User: The target is a carboxypeptidase regulatory-like domain-containing protein from Burkholderiaceae. What are the two starting sequences?

Advisor: Both chains are numbered sequentially from their first residue.
Target: MRLKTVRYSTATALVATLVLTVSGHAFAQSPGLPPVETQGDISFVSGGIGHDEAEALRHDESQWPLSMGFFGPTADYLADVHVRIADSKGNEVMHADSRGPYMLVKLPPGSYTVYARYRTDEQHRAVNVAGNGHERVSFRFNVQ
Starting nanobody: EVQLVESGGGLVQAGGSLRLSCVASGITSNLDFMAWYRQPPGNERDWVATIFDDSTNYADSVKGRFTVSRDNAKNTLYLQMNSLEPEDTATYYCWDVFSPIWGQGTLVTVSS

Computed backbone of the complex, before any changes:
Amino acid sequence: MRLKTVRYSTATALVATLVLTVSGHAFAQSPGLPPVETQGDISFVSGGIGHDEAEALRHDESQWPLSMGFFGPTADYLADVHVRIADSKGNEVMHADSRGPYMLVKLPPGSYTVYARYRTDEQHRAVNVAGNGHERVSFRFNVQ
Amino acid sequence: EVQLVESGGGLVQAGGSLRLSCVASGITSNLDFMAWYRQPPGNERDWVATIFDDSTNYADSVKGRFTVSRDNAKNTLYLQMNSLEPEDTATYYCWDVFSPIWGQGTLVTVSS
């Protein structure tokens, strides 16, 4: 009697089970980080009103492919910036209002256009998200 | 985290020139919004110049004498200072608006 093939099948099933139990908590958040939000497969967080929240966003920034900052002409902090991101085909992949001067976005590698509007001032920036890279982009609005 | 290191300060006679450098390291891709400040001995930090992408602005006291520029390939911000006056004596700081992070500063002394 030979039962060698049964052992390999059992080991493979156990490995698959272990992978499923670990996947839910790879994303530990710093204390003081604003709530992470999702739209489809895109995750984002916005904030930075107050020192602790801004420090939390800065601390976690390397985990996010795209970082955005929203400023007035004298580098003053802005909130309620209307953000829209489009892929290279022009499809919208995300839209959200900023909850402070910063927004961090997790999105697949590729070329995107970020549209940002503060009151009546709309701007856009082309961004290129590399695999394990990180992109920073600032928006400076004329506040009138 | 971004780190900024200024250099190029020193002692110079009035009417002379200096070029300051600010080298950035860390998460430094697209340092698009930066500034120069200065702190005269015993005084508060004063704004000198701002650069946002290709747009530059200057304090009235330095306009026409100072020029800010940047080399993105080297992650370096520059301040060219011409026609220096004793009133320009200060520690000069670069500042990354996004972070925000200050450099450690470089001392410029302008003698009469």
The structures and the binding changes discussed here are computed, read from how a structure prediction model rates each variant's interface, and none has been measured.

User: Evaluate how N30->T and F98->S affect this binder compared with the starting design. N30 is in CDR1 and F98 in CDR3.

Advisor: The double mutant is predicted to underperform it by a wide margin. In the starting design, the binder's F98 packs against the target's S67, M68, G69, F71, Y102 and R136, and its backbone hydrogen-bonds to Y102. N30 only grazes R136. With both mutations, neither residue is placed reliably. Serine is probably too small and polar to replace the phenylalanine, though the pair doesn't separate the two effects. The starting design remains the best design so far.

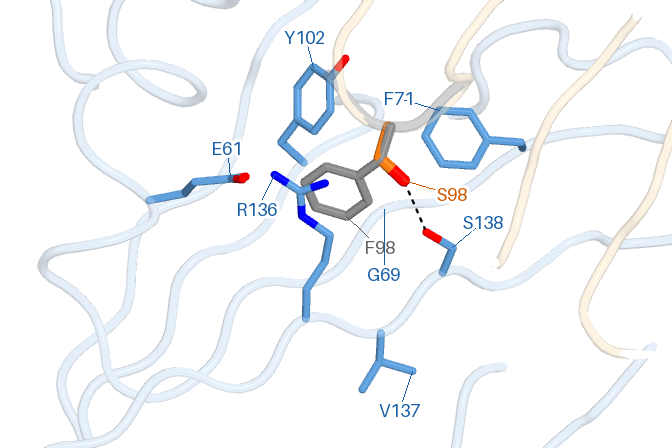
F98->S in close-up, with the old side chain gray, the new one orange and target residues including F71, Y102 and R136 blue. Here and below, any dashes link polar atoms that lie close in one sampled model; a bond that most other predictions lack is treated as absent in the text.

User: How would you characterise the impact of I27->K, F33->M and F52->K on the bound state? The first two are in CDR1, the third in CDR2.

Advisor: The bound state is predicted to be strongly destabilised. Before the change, I27 packs on the target's H134 and R136, F33 on F71, A75 and R140, and F52 on S138 and R140. None of the three replacements has a dependable position in the model. Two new lysines facing a surface rich in arginine probably add charge repulsion, but the share of each mutation is unknown. The starting design stays in place.

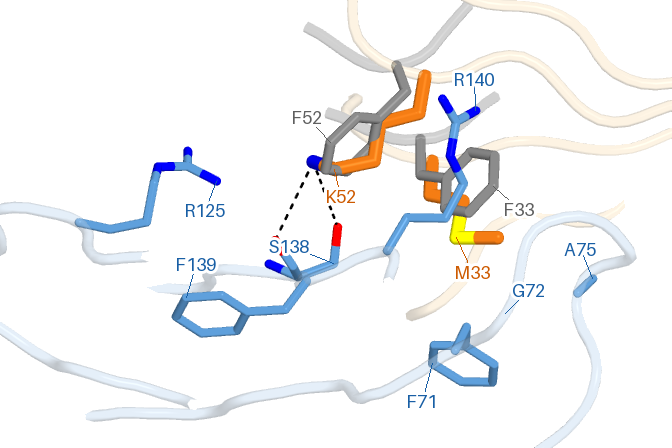
F33->M and F52->K beside the target's F71, A75, S138 and R140.

User: With respect to the target, does the D96->I mutant bind more tightly than the best design so far? D96 is in CDR3.

Advisor: No; predicted binding is weaker. D96 forms a salt bridge with the target's R136, and I96 finds no lasting partner. The binder also shifts: W47 now packs on T74 and W95 on F71, while I27 loses H134 and D32 loses its packing on S138 and its hydrogen bond to that residue's backbone. Since this is a single mutation, the drop belongs to it, and the likely reason is that isoleucine cannot pair with an arginine's charge. The starting design is kept.

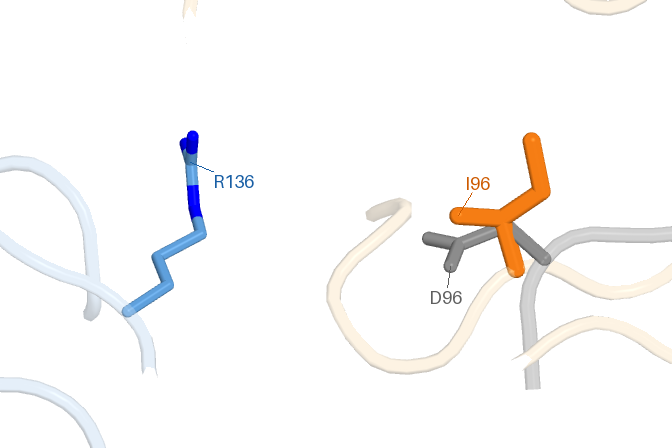
D96->I opposite the target's R136.

User: In which direction do F33->M in CDR1 and S99->D in CDR3 push binding?

Advisor: Downward, according to the prediction. M33 still packs on the target's F71 and R140 but loses A75. D99 gives up a backbone hydrogen bond to R58 and gains a salt bridge with the same residue. In the shifted pose W47 reaches T74, V97's backbone bonds to Y77 and P100 packs on R58, but I27 loses H134 and D32 loses its hydrogen bonds to S138. The new salt bridge apparently doesn't repay those losses, and the two mutations can't be judged separately. The starting design still leads.

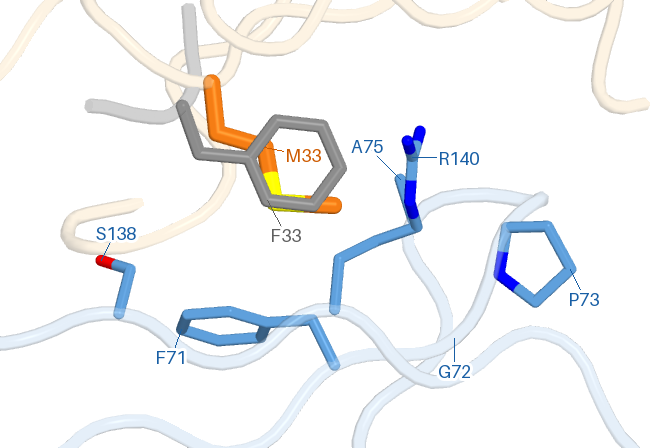
F33->M near the target's F71, P73, A75 and R140.

User: What's the binding outcome of S55->D in CDR2 together with P100->R in CDR3?

Advisor: A predicted improvement. S55 and P100 make only marginal contacts at first. D55 forms a salt bridge with the target's R140. R100 packs on R58 and Y77, and its side chain hydrogen-bonds to Y77 and to the backbone of A75. I27 loses H134, a loss the new contacts seem to outweigh. Both mutations replace idle side chains with charged ones that find partners, which plausibly explains the gain, though not how it divides. This mutant becomes the best design so far, so D55 and R100 carry forward.

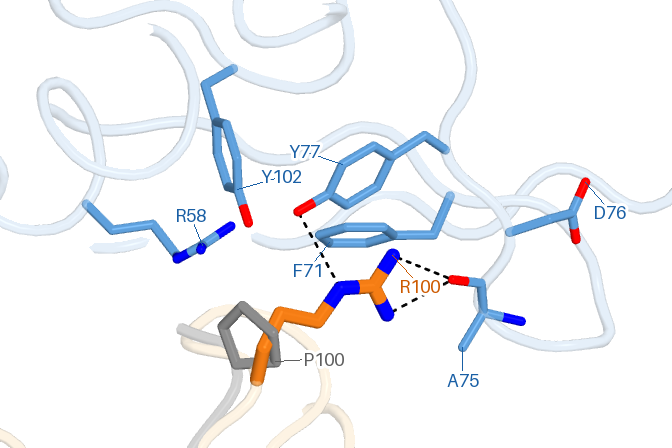
P100->R near the target's R58, A75, Y77 and Y102.

User: Evaluate how F52->Y in CDR2 and R100->K in CDR3 affect the binder compared with this new best design.

Advisor: The mutant is predicted to do much worse. F52 now packs on the target's S138, F139 and R140, while R100 has the contacts just described with R58, Y77 and A75. The model settles on no trustworthy position for either Y52 or K100. Both swaps are mild, since tyrosine keeps the aromatic ring and lysine the positive charge, so the contacts don't explain such a large fall. The design with D55 and R100 is retained.

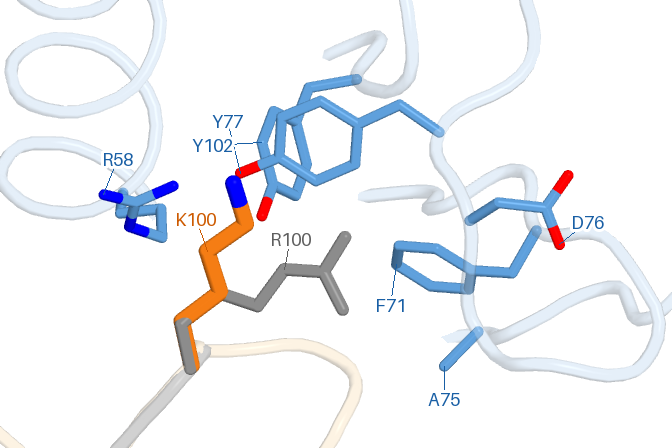
R100->K laid onto the earlier design's pose, near the target's R58, A75 and Y77.

User: How would you characterise the impact of D53->G, V97->T and F98->D on the bound state? D53 is in CDR2, the others in CDR3.

Advisor: It is predicted to be heavily destabilised. D53 holds a salt bridge with the target's R125, V97 packs on F71 and A75, and F98 fills its site, which now includes E61. After the mutations, all three positions lose any well-defined contact. Glycine has no charge to offer R125, and an acidic D98 probably suits neither the hydrophobic F71 nor the acidic E61. The three effects remain entangled. The best design so far is unchanged.

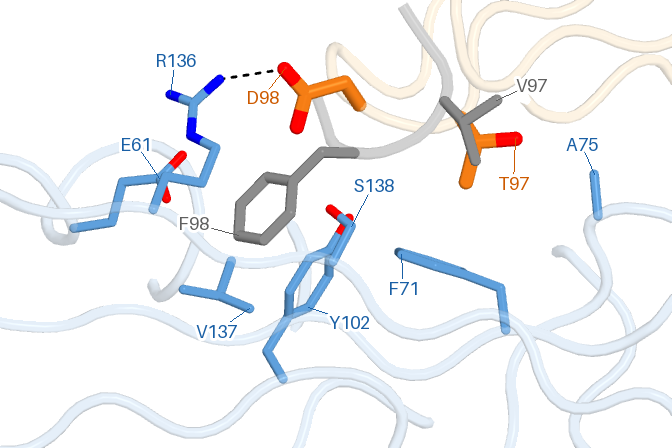
F98->D and V97->T near the target's E61, F71, A75 and Y102.

User: Does the mutant with F52->W in CDR2 and F98->W in CDR3 bind the target more tightly than the best design so far?

Advisor: No; binding is predicted to be far weaker. W98 keeps every contact F98 had, backbone hydrogen bond included, and adds packing on the target's S138 and a hydrogen bond to E61. W52 trades S138 and F139 for F71 while keeping R140. Meanwhile D32 loses all its contacts with S138. Perhaps the bulkier rings crowd that region, so that extra contact at 98 comes at a cost elsewhere. Neither tryptophan is carried forward.

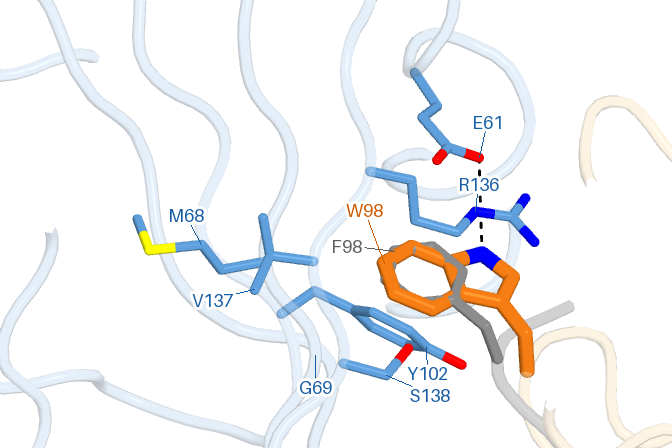
F98->W near the target's E61, Y102, R136 and S138.

User: In which direction does F33->V, alone in CDR1, push binding?

Advisor: Sharply downward in the prediction. F33 packs on the target's F71, A75, S138 and R140, and V33 keeps only F71. D32 loses its packing on S138, W95 its packing on A75, and R100 its hydrogen bond to A75's backbone. There are gains: F52 reaches F71, D55 packs on R140 and V97's backbone bonds to Y77. In this setting the smaller valine probably leaves too much of the surface uncovered. F33 stays.

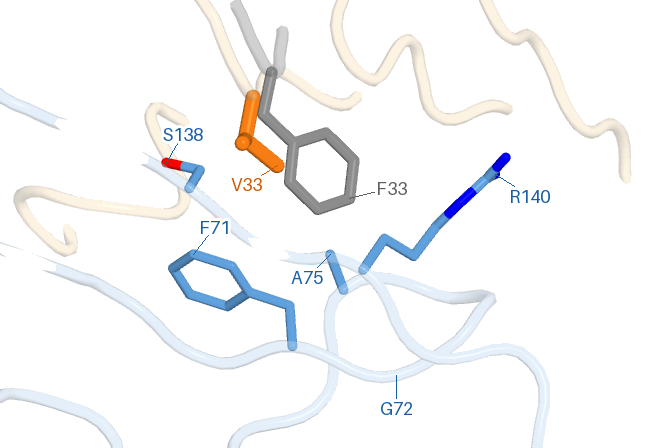
F33->V near the target's F71, A75, S138 and R140.

User: What's the binding outcome of F52->I, a single mutation in CDR2?

Advisor: A large predicted reduction. F52's packing on the target's S138, F139 and R140 is gone, and I52 has no position the model can be trusted on. Isoleucine is hydrophobic but lacks an aromatic ring, which may matter here. A ring alone isn't enough, though, because the mutants carrying Y52 and W52 also fell, each with a second mutation. F52 remains.

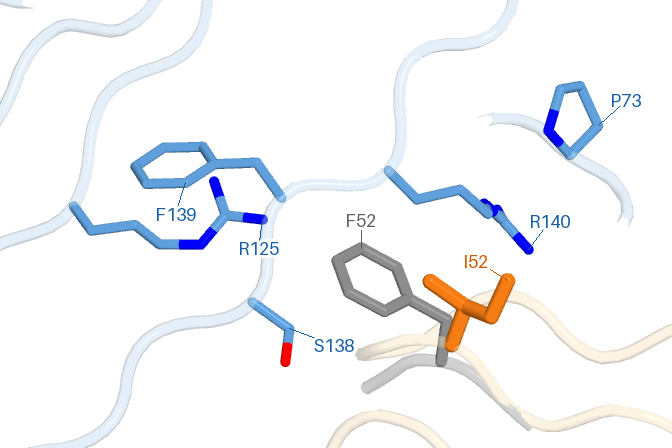
F52->I laid onto the earlier design's pose, near the target's R125, S138, F139 and R140.

User: Evaluate how T28->Y in CDR1, with F98->L and R100->I in CDR3, affects the binder compared with the best design so far.

Advisor: It probably underperforms badly, by the model's estimate. T28 packs on the target's H134, F98 occupies its broad site around F71 and Y102, and R100 bonds to Y77 and the backbone of A75. None of these contacts survives in a form the prediction supports. Isoleucine cannot make R100's side-chain hydrogen bonds, and leucine lacks F98's ring, so both losses are plausible contributors. The combination doesn't rank them. The best design so far stands.

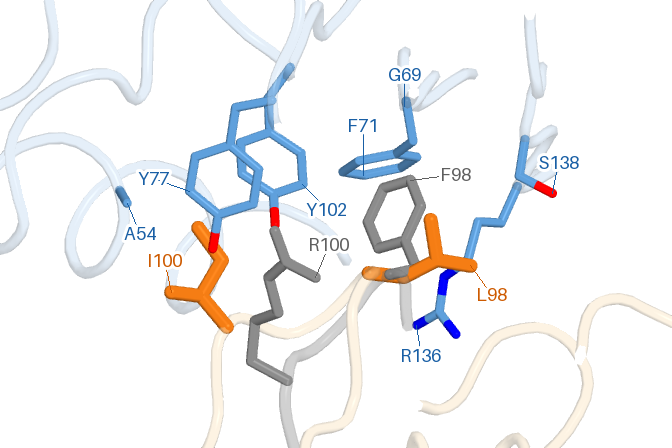
F98->L and R100->I near the target's A54, F71, Y77 and Y102.

User: How would you characterise the impact of V97->A in CDR3 on the bound state?

Advisor: The bound state is predicted to be stabilised. That isn't obvious from the contacts: V97 packs on the target's F71 and A75, while A97 touches them, and Y102, only lightly. The smaller side chain may relieve crowding, but the listed contacts don't show it. As a single mutation, it does own the gain. A97 joins D55 and R100 in the best design so far.

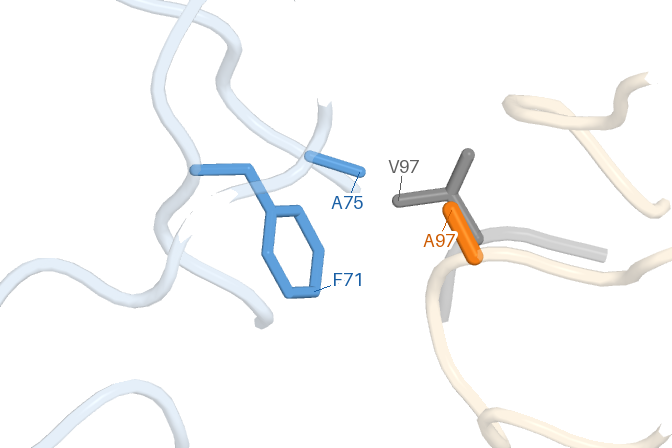
V97->A beside the target's F71 and A75.

User: Does the mutant with F33->Y in CDR1 and S99->Q in CDR3 bind more tightly than that design?

Advisor: No; weaker binding is predicted. Y33 keeps F33's packing on the target's F71, A75 and R140 and adds hydrogen bonds to the backbone of G72, P73 and A75. Q99 contacts R58 through its side chain, replacing S99's backbone bond. As the pose shifts, S29 bonds to R136, Y37 to T74's backbone, and W47 packs on T74. However, D53 loses its salt bridge with R125, and D32 loses its packing on S138 and its bond to that backbone. Losing a charge pair probably outweighs the new polar contacts. Neither mutation is kept.

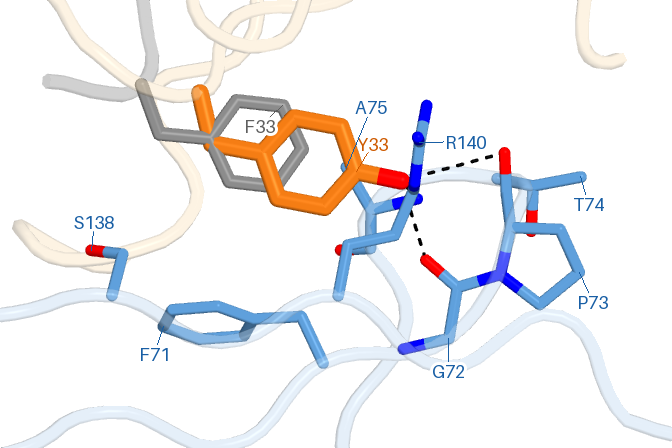
F33->Y near the target's F71, G72, P73, A75 and R140.

User: In which direction do F33->V in CDR1 and F52->H plus N57->L in CDR2 push binding?

Advisor: Upward, the model predicts. This time V33 retains packing on the target's F71, A75 and R140. H52 still packs on S138 and R140, gives up F139 and hydrogen-bonds to S138's backbone. L57 packs on P73 and R140, where N57 barely met R140. In the shifted pose Y37 and T50 bond to the backbones of T74 and P73, and W47 packs on T74. D32 loses its packing on S138 and its bond to that backbone, and W95 loses A75. V33 alone fell sharply, so its value probably depends on its companions. All three mutations enter the best design so far.

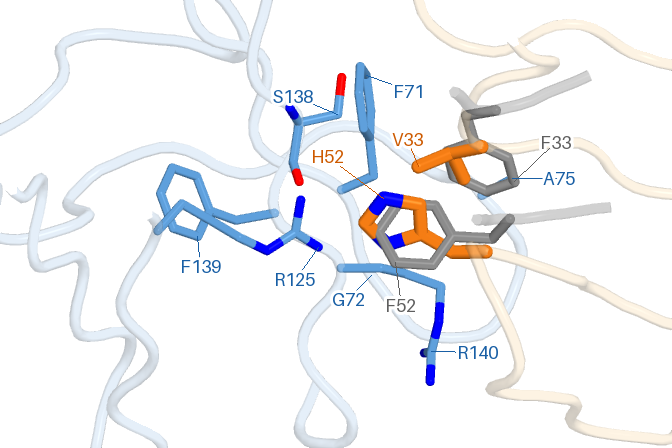
F33->V and F52->H near the target's F71, A75, S138 and R140.

User: What's the binding outcome of V33->G in CDR1 and D53->G in CDR2?

Advisor: A large reduction, as predicted. G33 swaps V33's packing on the target's F71, A75 and R140 for a backbone hydrogen bond to S138. G53 loses the salt bridge with R125. Y37, W47 and T50 let go of T74 and P73, while S29 gains packing on H134 and R136, and N30 bonds to R136's backbone. Removing a hydrophobic side chain and a charged one likely costs more than these gains return, but the pair doesn't show which matters more. V33 and D53 are kept.

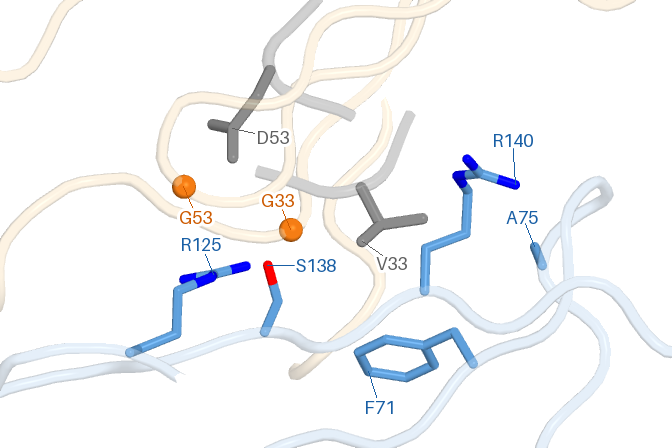
V33->G and D53->G near the target's F71, A75, R125 and R140.

User: Evaluate how F98->T, a lone mutation in CDR3, affects the binder compared with the best design so far.

Advisor: It is predicted to be much the poorer binder. F98 packs on the target's E61, G69, F71, Y102 and R136. T98 keeps the backbone hydrogen bond to Y102 and packs on R136, adding a hydrogen bond there, but it loses the rest of the packing. With nothing else changed, the fall belongs to this position. Threonine is probably too small to cover what the phenylalanine ring covered. F98 remains.

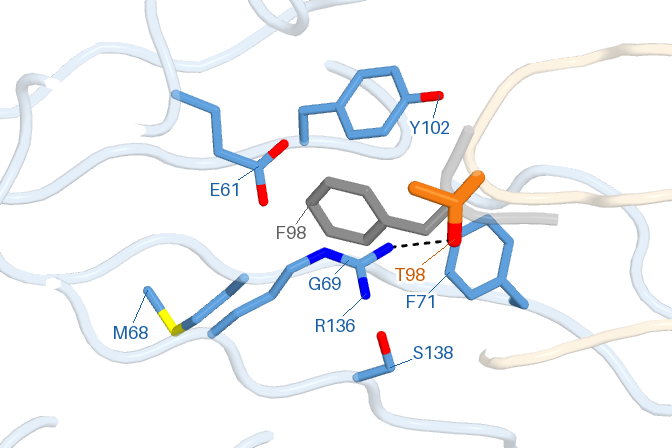
F98->T near the target's E61, F71, Y102 and R136.

User: How would you characterise the impact of D32->Y in CDR1, L57->S in CDR2 and F98->R in CDR3 on the bound state?

Advisor: Strongly destabilised, in the prediction. D32 has a salt bridge with the target's R136 and a hydrogen bond to S138; Y32 merely packs on both. S57 hydrogen-bonds to R140 but loses P73. R98 looks well connected, with a salt bridge to E61, hydrogen bonds to S67, S138 and V137's backbone, and packing on G69 and F71. A97's backbone loses Y77, while T50 gains R140. Still, R98 puts a positive charge near R136 just as D32's negative charge disappears, a likely part of the problem. The best design so far holds.

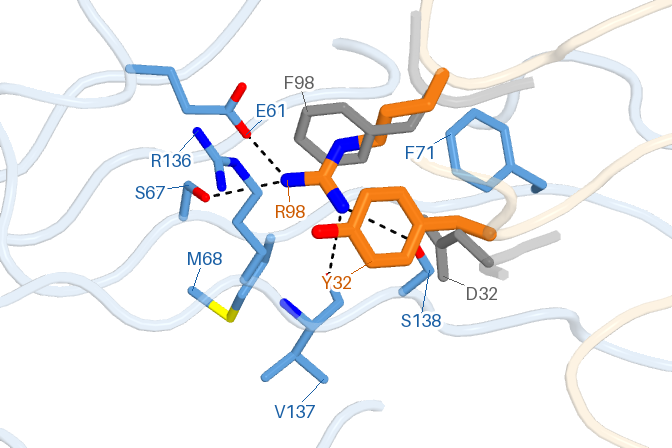
F98->R and D32->Y near the target's E61, F71, R136 and S138.

User: Does the mutant with D32->M in CDR1 and F98->L plus S99->I in CDR3 bind more tightly than the best design so far?

Advisor: No; predicted binding is much weaker. M32 packs on the target's R136 without a salt bridge and loses S138. L98 packs on R58, F71 and Y102 but gives up E61, G69, R136 and the backbone bond to Y102. I99 packs on R58 in place of S99's backbone bond. V33 also loses R140 and R100 loses A54, despite new contacts from Y37 to T74, H52 to F71 and R100 to I49's backbone. Methionine cannot replace D32's charge, a probable factor among three. None of these mutations is adopted.

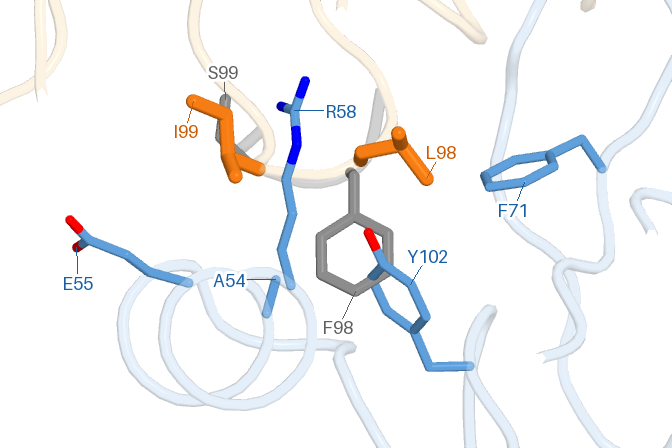
F98->L and S99->I, with the old binder laid onto the new pose, near the target's R58, F71 and Y102.

User: Which design is the overall best, and how does it compare with the start?

Advisor: It is the one carrying F33->V, F52->H, S55->D, N57->L, V97->A and P100->R, and it is predicted to bind far better than the starting design.
Final nanobody: EVQLVESGGGLVQAGGSLRLSCVASGITSNLDVMAWYRQPPGNERDWVATIHDDDTLYADSVKGRFTVSRDNAKNTLYLQMNSLEPEDTATYYCWDAFSRIWGQGTLVTVSS

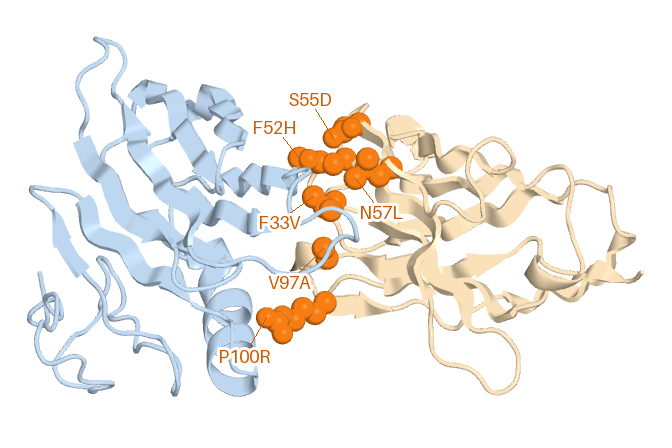
The whole final complex, with the target pale blue, the binder pale orange and the side chains that differ from the start shown as orange spheres.

User: What does this target want from a binder?

Advisor: The predictions favor a large aromatic side chain in CDR3 set among the target's E61, G69, F71, Y102 and R136. F98 fills that role. Threonine alone fails there, and serine, aspartate, leucine, arginine and tryptophan all fall in combinations, so neither more polar contacts nor a bigger ring is a safe substitute.

They also favor acids facing the target's arginines: D32 toward R136, D53 toward R125 and D55 toward R140. Mutants losing D32 or D53 fall, though always with other changes. D96->I alone weakens the starting design, so D96 is worth keeping, even though the final interface shows no contact for it.

Position 100 suits arginine, which reaches A54, R58, Y77 and G48's backbone in the final design; lysine and isoleucine fall in combinations. S99 serves through its backbone bond to R58, and none of its replacements, all tested in company, helps. At 97, small alanine is favored over valine.

Around P73 to A75 and R140, V33, H52 and L57 work as a set. V33 alone hurts the earlier design, so these are not independent rules. Avoid stripping position 33 to glycine, adding lysines near the arginines, or trusting a new contact without checking what the rest of the interface gives up.